# Designing a nanobody against a MarR family regulator

The target is a MarR family transcriptional regulator from *Nocardia panacis*.

Target sequence: MDPRALEILVKMGGLRGARTVEDIATFTRYGLDVTAAALDQLERRGSVERVAAWLPTAATHDRLVKRPDSFSHRQRIAVTVLHRCGARTGDEIAWLAGESATDMHRVVTWLHRFRCLYHVTAYQPVGRSRKPPNEPTNRIEDHPPLESENTTPTWG

Starting nanobody, numbered sequentially rather than by an antibody scheme: QVQLQESGGGLVMTGGSLRLSCAVSGRTISVAAMAWFRQAPGKEREFVSGMSWSDGRTYSADSVKDRFTISRDKTKNTVYLQMNSLKPEDTAVYYCAARYWSGIFGLIHENSYNYWGQGTQVTVSS

Structure prediction before any mutation:
């Protein structure tokens, strides 16, 4: 096994939930091609698995910044998690937001139908629970600030 | 209003080189990322190469990684695509794309870009 694939697997074990190839490449600081090849190798060995995750469209990112109140409450929560945290599954969005997984699944399906979100492939280590721990329902504003590299666009 | 303008396309023989340019105008705010996509006849648009403006990291599709190099002019909002060792399968309309929300998410996905140029034709003949 490529030593870089093993290092990627170990680093993925420190992340909660699934990540896209480009997010893993960014986190590990390997190139996209190295990371993609490593994930393909790890998948063939059964060490990681593919899952479907969500990302907002560019229009949705802009809408969240300019007109956040144009979303319903749960829609705004979902797009805010994705905007700040990157690609996540519906279960992960629910966990991060303190929302019911069933409710969040309905919200993201609606947002996808109206082209506010799109599917991407993400990877997670095999044998990891994809369901978040059972926690009291809280609004996203009641959670600690999330790590985010998505900020308001800068023009200059 | 943001405008993207591609240039540098044309006809080239197999094995040849071209350099595409894309300039952003119309606003004073820096872009957060720029990328090149291409669309061959009858095919879906596909990612070619992109760059995050915040940290200068680049990403390229496996099919072009050893032949195409993305770069930028640090003094202006302009991105370049140096295309070497061109093959007939590189024949496509090449599109420049940009976004202004900062971050690293979705850099290889066309849905994460909301400003697009009109495209420039690259034709590679045998």
């Amino acid at each position: 096994m490529d030593p870089r694939a093993l290092e990627i697997l170990v680093k993925m074990g420190g992340l909660r939930g699934a990540r896209t190839v480009e997010d893993i490449a960014t986190f590990t600081r390997y190139g996209l091609d190295v990371t993609a090849a490593a994930l393909d190798q790890l998948e063939r060995r059964g060490s990681v698995e593919r899952v479907a995750a969500w990302l907002p469209t560019a229009a949705t990112h802009d809408r969240l910044v300019k007109r956040p109140d144009s979303f319903s409450h749960r829609q705004r929560i979902a797009v805010t998690v994705l905007h700040r945290c990157g690609a996540r599954t519906g279960d992960e969005i629910a966990w991060l937001a303190g929302e019911s997984a069933t409710d969040m699944h309905r919200v993201v399906t609606w947002l996808h139908r109206f082209r506010c979100l799109y599917h991407v492939t993400a990877y997670q280590p095999v044998g990891r629970s994809r369901k978040p721990p059972n926690e009291p329902t809280n609004r996203i504003e009641d959670h600690p600030p999330l790590e985010s590299e998505n900020t308001t666009p800068t023009w200059g | 209003q943001v405008q993207l303008q591609e240039s540098g396309g044309g006809l080239v023989m197999t094995g040849g080189s071209l350099r595409l340019s894309c300039a952003v105008s119309g606003r004073t705010i820096s872009v957060a990322a720029m990328a090149w996509f291409r669309q061959a006849p009858g095919k879906e648009r596909e990612f070619v190469s992109g760059m995050s403006w915040s940290d200068g990291r680049t990403y390229s599709a496996d099919s072009v990684k050893d032949r195409f190099t993305i770069s930028r002019d640090k003094t202006k909002n302009t991105v370049y695509l140096q295309m070497n060792s061109l093959k007939p399968e590189d024949t496509a309309v090449y599109y420049c794309a940009a976004r202004y929300w900062s971050g690293i998410f979705g850099l290889i996905h066309e849905n994460s870009y909301n400003y697009w140029g009109q495209g420039t034709q690259v034709t590679v003949s045998s």

Every structure and outcome here comes from computation, not measurement.

## CDR2 and target Thr26

Q: Up, down or flat: how does R57I affect predicted binding?

A: Down. Binder Arg57 rests against target Thr26, despite the like charge of target Arg29 nearby. Isoleucine removes that charge but only grazes Thr26. Binder Tyr59 picks up contacts, yet arginine's reach seems to be worth more. The starting design remains the incumbent, the best so far.

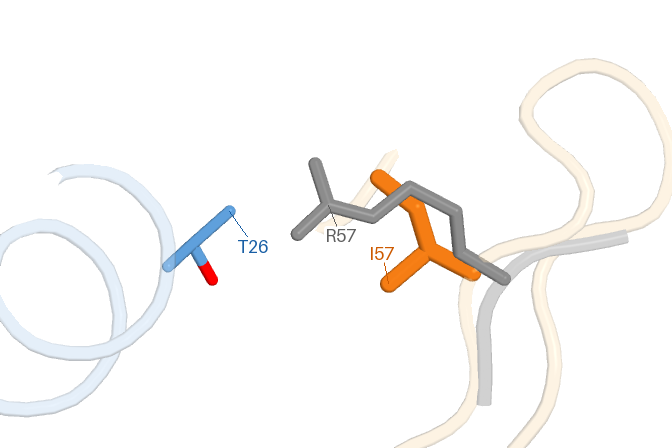
R57I beside target Thr26, with the old binder laid onto the new pose: old side chain gray, new one orange, target residues blue. Dashes in these pictures mark polar contacts in a single prediction; the discussion ignores those that don't recur across predictions.

## Along CDR3

Q: True or false: with W101V, the nanobody is predicted to bind less well than the incumbent.

A: True. Binder Trp101 spans target His61, Asn150 and Pro153. Valine reaches only target His61 and Asp62, and the pose moves. A small branched side chain probably cannot replace the broad ring, and the mutation is dropped.

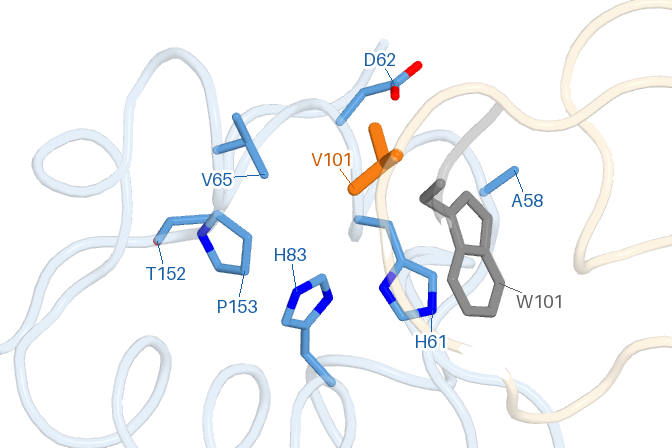
W101V with target residues including His61, Asp62 and Pro153.

Q: Gain, loss or no change in predicted binding from I104T?

A: Gain. Binder Ile104 only brushes target Asn150, and the smaller, polar threonine only brushes target Glu22. Elsewhere, binder Trp101 meets target Ala58, binder Phe105 trades target Cys85 for Leu55, and binder His109 loses its hydrogen bond to Glu22. The benefit may come from this resettling of the loop. I104T joins the incumbent.

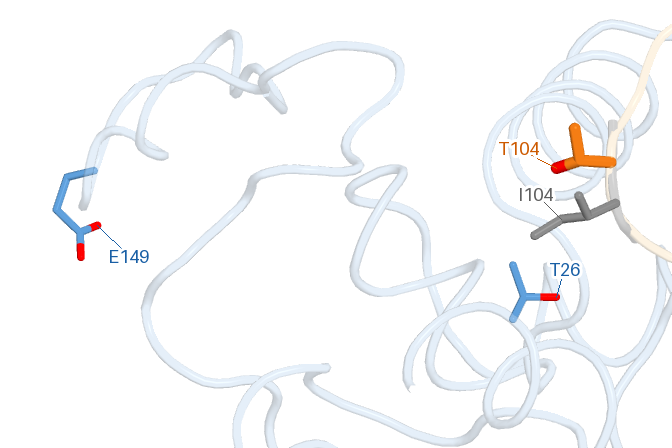
I104T with target Thr26 and Glu149.

Q: Does W101Y leave predicted binding better or worse than the incumbent's?

A: Worse. Tyrosine touches target Ala58 and His61 just as tryptophan does, but binder Phe105 leaves target Leu55 and His61 for Asp23 and Cys85. The larger ring may support the loop better, though the contacts at 101 do not explain the difference. Trp101 stays.

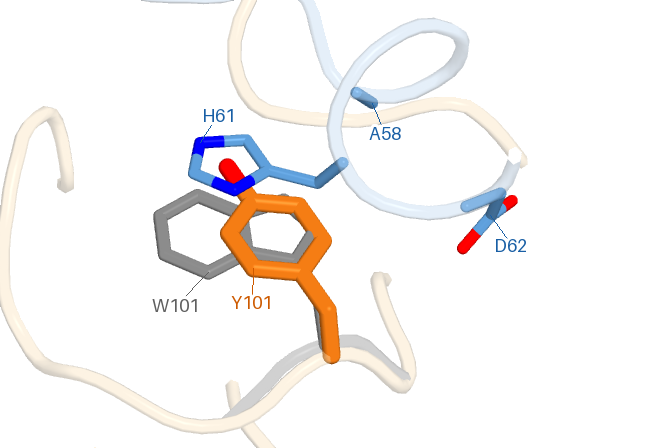
W101Y with target Ala58, His61 and Asp62.

Q: How does N111I alter the modelled interaction?

A: It is greatly diminished. Binder Asn111 makes a backbone-to-backbone hydrogen bond with target Ala58 and lies against target Tyr118. With isoleucine, no reliable pose emerges, so there are no new contacts to compare. Branching next to the backbone could disturb that pairing. Asn111 is kept.

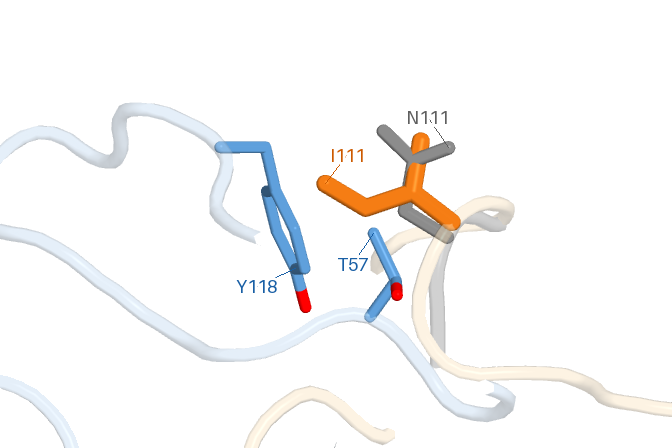
N111I laid onto the earlier design's pose, with target Thr57 and Tyr118.

Q: Up, down or flat: where does F105S take predicted binding?

A: Up. Binder Phe105 sits against target Leu55, His61 and Gly86. Serine still touches Leu55 and Gly86, and adds hydrogen bonds to target Asp23, through both side chain and backbone, and to the backbone of target Ala87. Binder Arg57 also gains bonds to the target backbone at Thr26 and Tyr30. A small hydroxyl appears to satisfy polar groups that a phenyl ring cannot. The incumbent is now I104T/F105S.

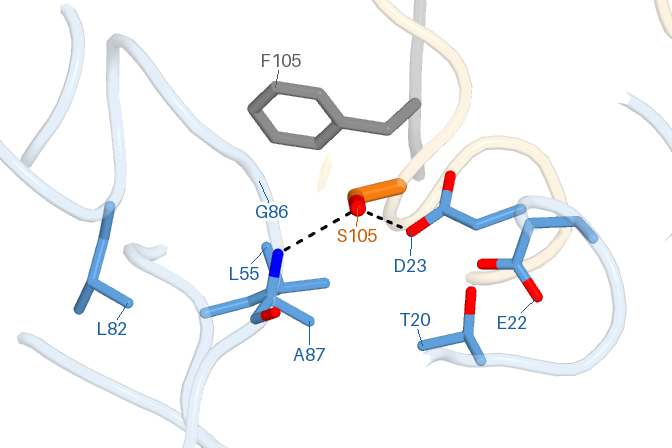
F105S with target residues including Asp23, Leu55, Gly86 and Ala87.

Q: True or false: I108K lowers predicted binding relative to the incumbent.

A: True, and by a lot. Binder Ile108 leans on target Glu22, so lysine might seem a natural partner. It keeps the contact and adds a hydrogen bond through its backbone, but forms no salt bridge. Meanwhile, binder Gly106 loses its bond to Glu22, and binder Arg57 its bond to target Thr26. The spot seems to suit compact hydrophobic packing, and Ile108 stays.

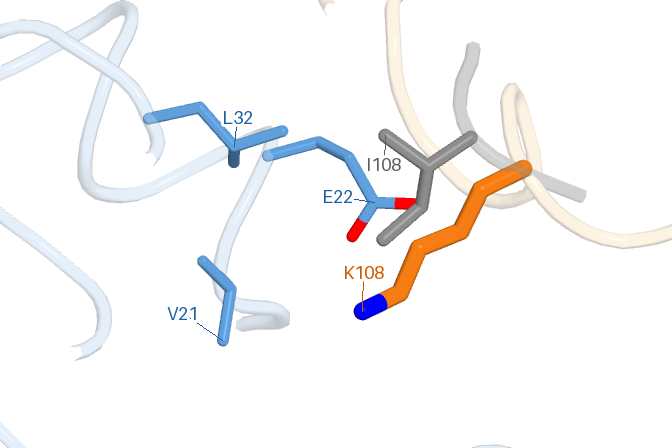
I108K with target Val21, Glu22 and Leu32.

## Around target Glu22, Thr26 and Leu32

Q: Gain, loss or no change in predicted binding from Y59G?

A: Loss. In CDR2, binder Tyr59 hydrogen-bonds to target Thr26 and packs against target Leu32. Glycine leaves only a faint touch on Leu32, and binder Arg57 loses its bond to the Thr26 backbone. Tyrosine likely earns its place by offering both a hydroxyl and a ring, and it is retained.

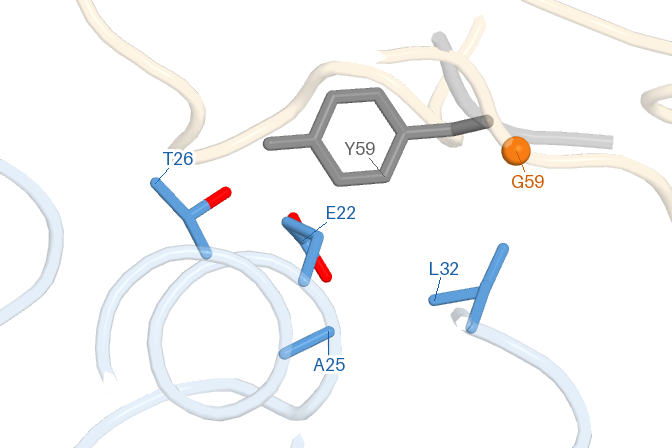
Y59G with target Glu22, Ala25, Thr26 and Leu32.

Q: Is the nanobody expected to bind better or worse with G106A?

A: Much worse. In CDR3, binder Gly106 hydrogen-bonds to target Glu22 through its backbone. Alanine preserves this, but the pose changes and binder Arg57 lets go of the target backbone at Ala25, Thr26 and Tyr30. The loop may need glycine's backbone freedom, or lack room for a methyl group. The incumbent stands.

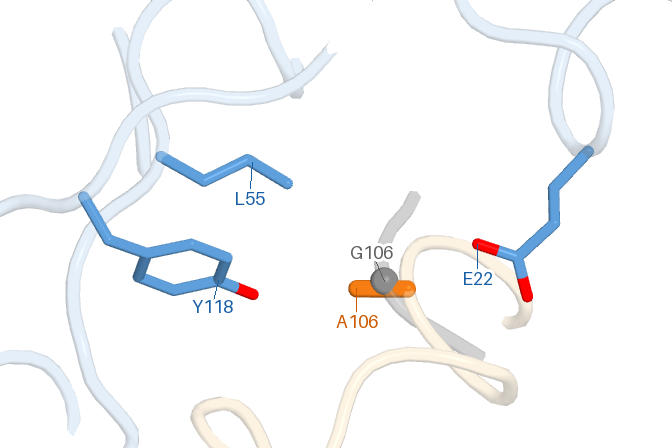
G106A with target Glu22, Leu55 and Tyr118.

## CDR1

Q: What does A33Y do to the modelled interaction?

A: It enhances it. Neither alanine nor tyrosine at binder position 33 contacts the target consistently, so the effect looks indirect. Binder Trp101 gives up packing on target Ala58 and a hydrogen bond to His61, gaining contact with Gly86 and a bond to the His83 backbone. Binder Thr104 swaps a bond to target Asp23 for packing on Glu22. The new ring may brace CDR3, though that is conjecture. The incumbent becomes A33Y/I104T/F105S.

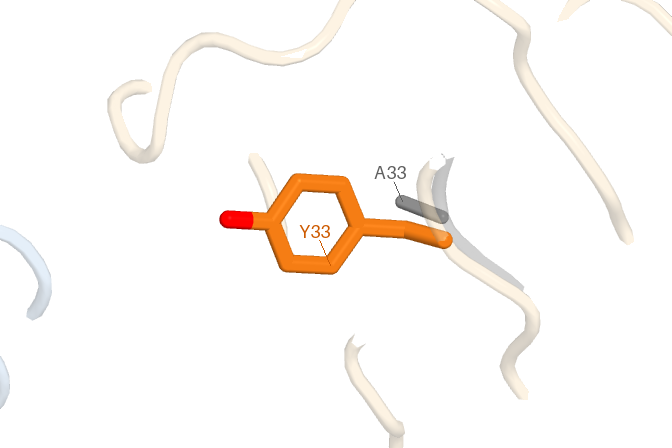
A33Y, with no target residue close enough to be drawn.

## CDR2 and the target backbone

Q: Up, down or flat: how does predicted binding respond to R57Y?

A: Down. In the incumbent, binder Arg57 hydrogen-bonds to the backbone of target Ala25 and Tyr30. Tyrosine merely skims target Ala25 and Thr26, and binder Tyr59 loses its bond to Thr26. A rigid ring seems a poor substitute for a flexible chain tipped with hydrogen-bond donors, so the candidate is set aside.

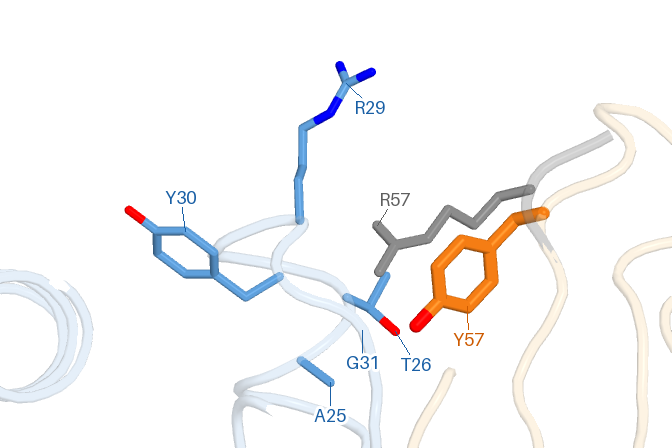
R57Y with target residues including Ala25, Thr26 and Tyr30.

Q: True or false: with R57E, predicted binding falls below the incumbent's.

A: True. Glutamate could in principle attract target Arg29, but it finds no lasting contact, and it cannot donate arginine's hydrogen bonds to backbone carbonyls. The pose moves, and binder Ile108 comes off target Leu32. Those bonds apparently matter more than matching charges, and Arg57 remains.

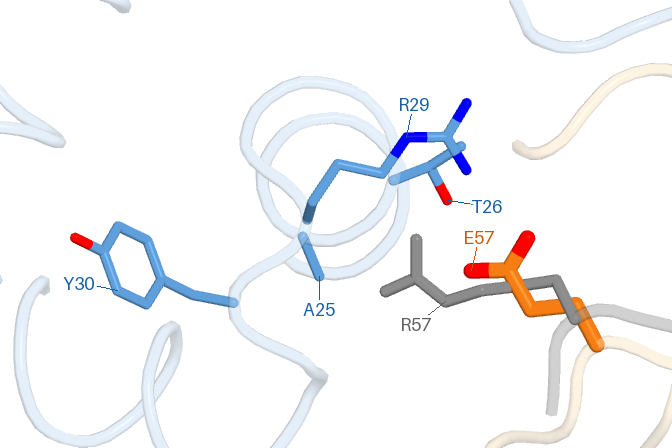
R57E with target Ala25, Thr26, Arg29 and Tyr30.

## CDR3 at target Asp23 and Ala87

Q: Gain, loss or no change in predicted binding from S105F?

A: Loss. Restoring phenylalanine removes binder Ser105's hydrogen bonds to target Asp23 and Ala87. The ring lies against target Cys85, Gly86 and Asn150 in an altered pose, and binder Arg57 and Tyr59 lose hydrogen bonds too. This agrees with the earlier swap in the other direction, and serine stays.

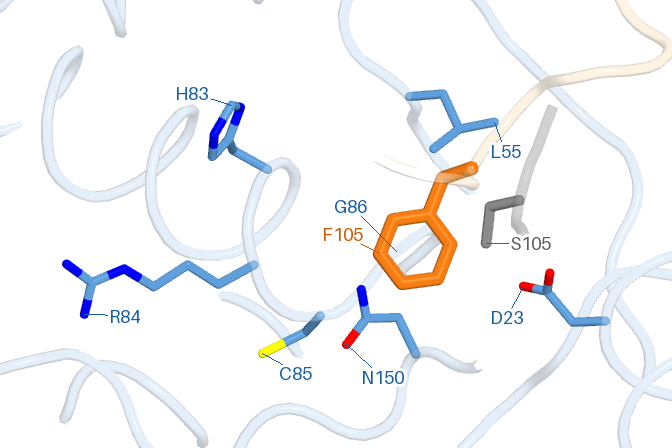
S105F with target residues including Asp23, Cys85, Gly86 and Asn150.

Q: Does S105L make predicted binding better or worse?

A: Far worse. Leucine keeps serine's packing on target Leu55 and Gly86 but none of its hydrogen bonds. The nanobody repositions, losing the bonds from binder Arg57 and Trp101 to the target backbone. Hydrophobic contact alone does not seem enough here, and the incumbent holds.

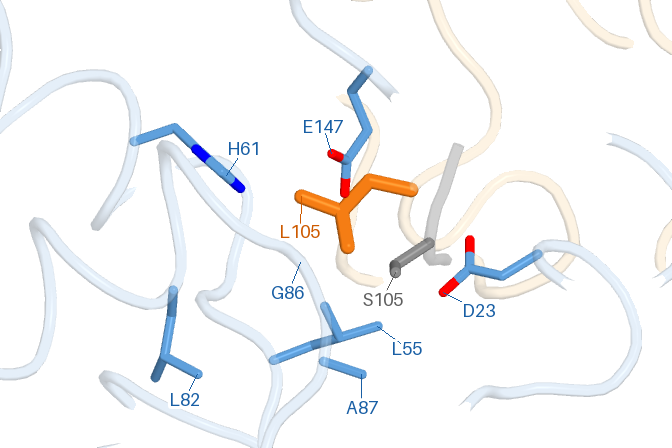
S105L with target residues including Asp23, Leu55, Gly86 and Ala87.

Q: How does S105T change the modelled interaction?

A: It is sharply diminished. Threonine retains the bonds to target Asp23 and the packing on Leu55, Gly86 and Ala87, but loses the bond to the Ala87 backbone. The pose shifts, and binder Trp101 loses its His83 bond and Gly86 contact on the target. The extra methyl may misalign the hydroxyl. Size alone cannot explain the series, since phenylalanine costs less. Ser105 is kept.

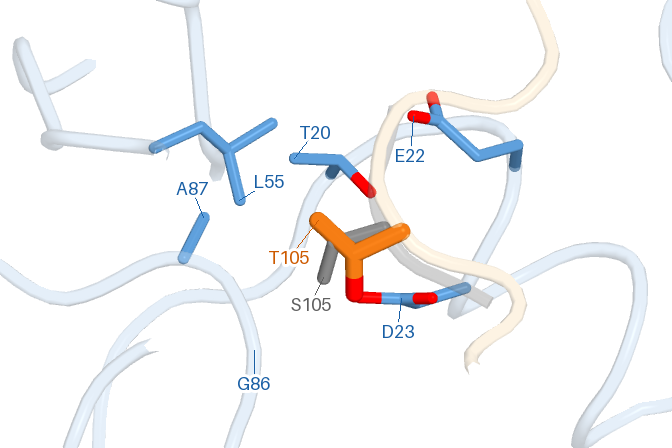
S105T with target residues including Asp23, Leu55, Gly86 and Ala87.

## CDR2 near target Ala25 and Tyr30

Q: Up, down or flat: what does R57G do to predicted binding?

A: Down. Glycine removes the like charge near target Arg29, but also the bonds to target Ala25 and Tyr30. It makes no stable contact, and the pose changes. As with isoleucine, tyrosine and glutamate, the likely cost is losing arginine's long reach to the target. The incumbent is unchanged.

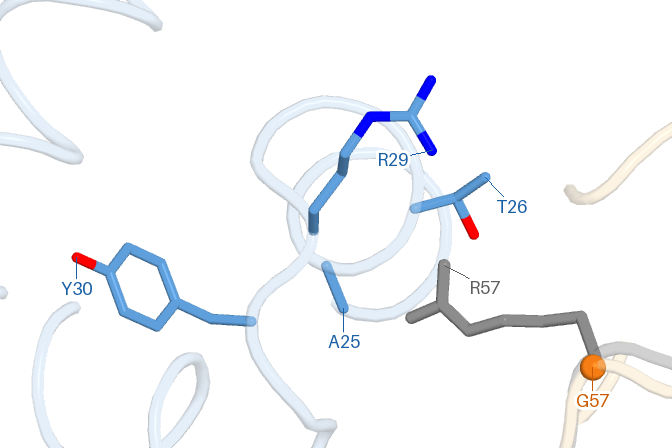
R57G with target Ala25, Thr26, Arg29 and Tyr30.

## What the target wants

The best design is A33Y/I104T/F105S, predicted to bind far better than the start, with a confidently modelled interface.

Its sequence: QVQLQESGGGLVMTGGSLRLSCAVSGRTISVAYMAWFRQAPGKEREFVSGMSWSDGRTYSADSVKDRFTISRDKTKNTVYLQMNSLKPEDTAVYYCAARYWSGTSGLIHENSYNYWGQGTQVTVSS

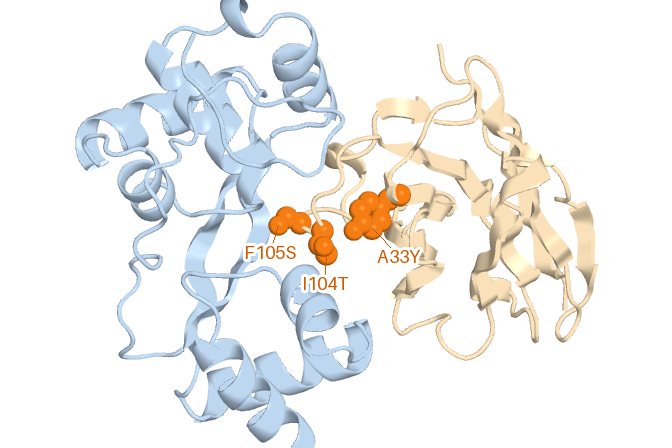
The whole final complex, target pale blue and binder pale orange, with side chains that differ from the start as orange spheres.

In CDR3, the predictions favor a large aromatic, Trp101, against target His61, His83 and Gly86. They favor small residues next: Thr104 against target Glu22, Asp23 and Thr26, Ser105 bonding to target Asp23 and Ala87, and Gly106 bonding to Glu22. Hydrophobic Ile108 covers target Glu22 and Leu32, while Asn111 pairs with the backbone of target Ala58.

In CDR2, they favor Arg57 donating hydrogen bonds to the target backbone and Tyr59 bridging target Thr26 and Leu32. Binder Tyr33 appears to help indirectly. Binder Lys65 forms a salt bridge with target Asp33, and binder Asn114 bonds to target Ala58 and Asp62, though neither is tested by mutation.

The predictions argue against shrinking binder positions 59 or 101, replacing Arg57 or Asn111, and adding even a methyl at 105 or 106. They also caution against choosing a residue just for a nearby opposite charge, since both glutamate at 57 and lysine at 108 lower modelled binding.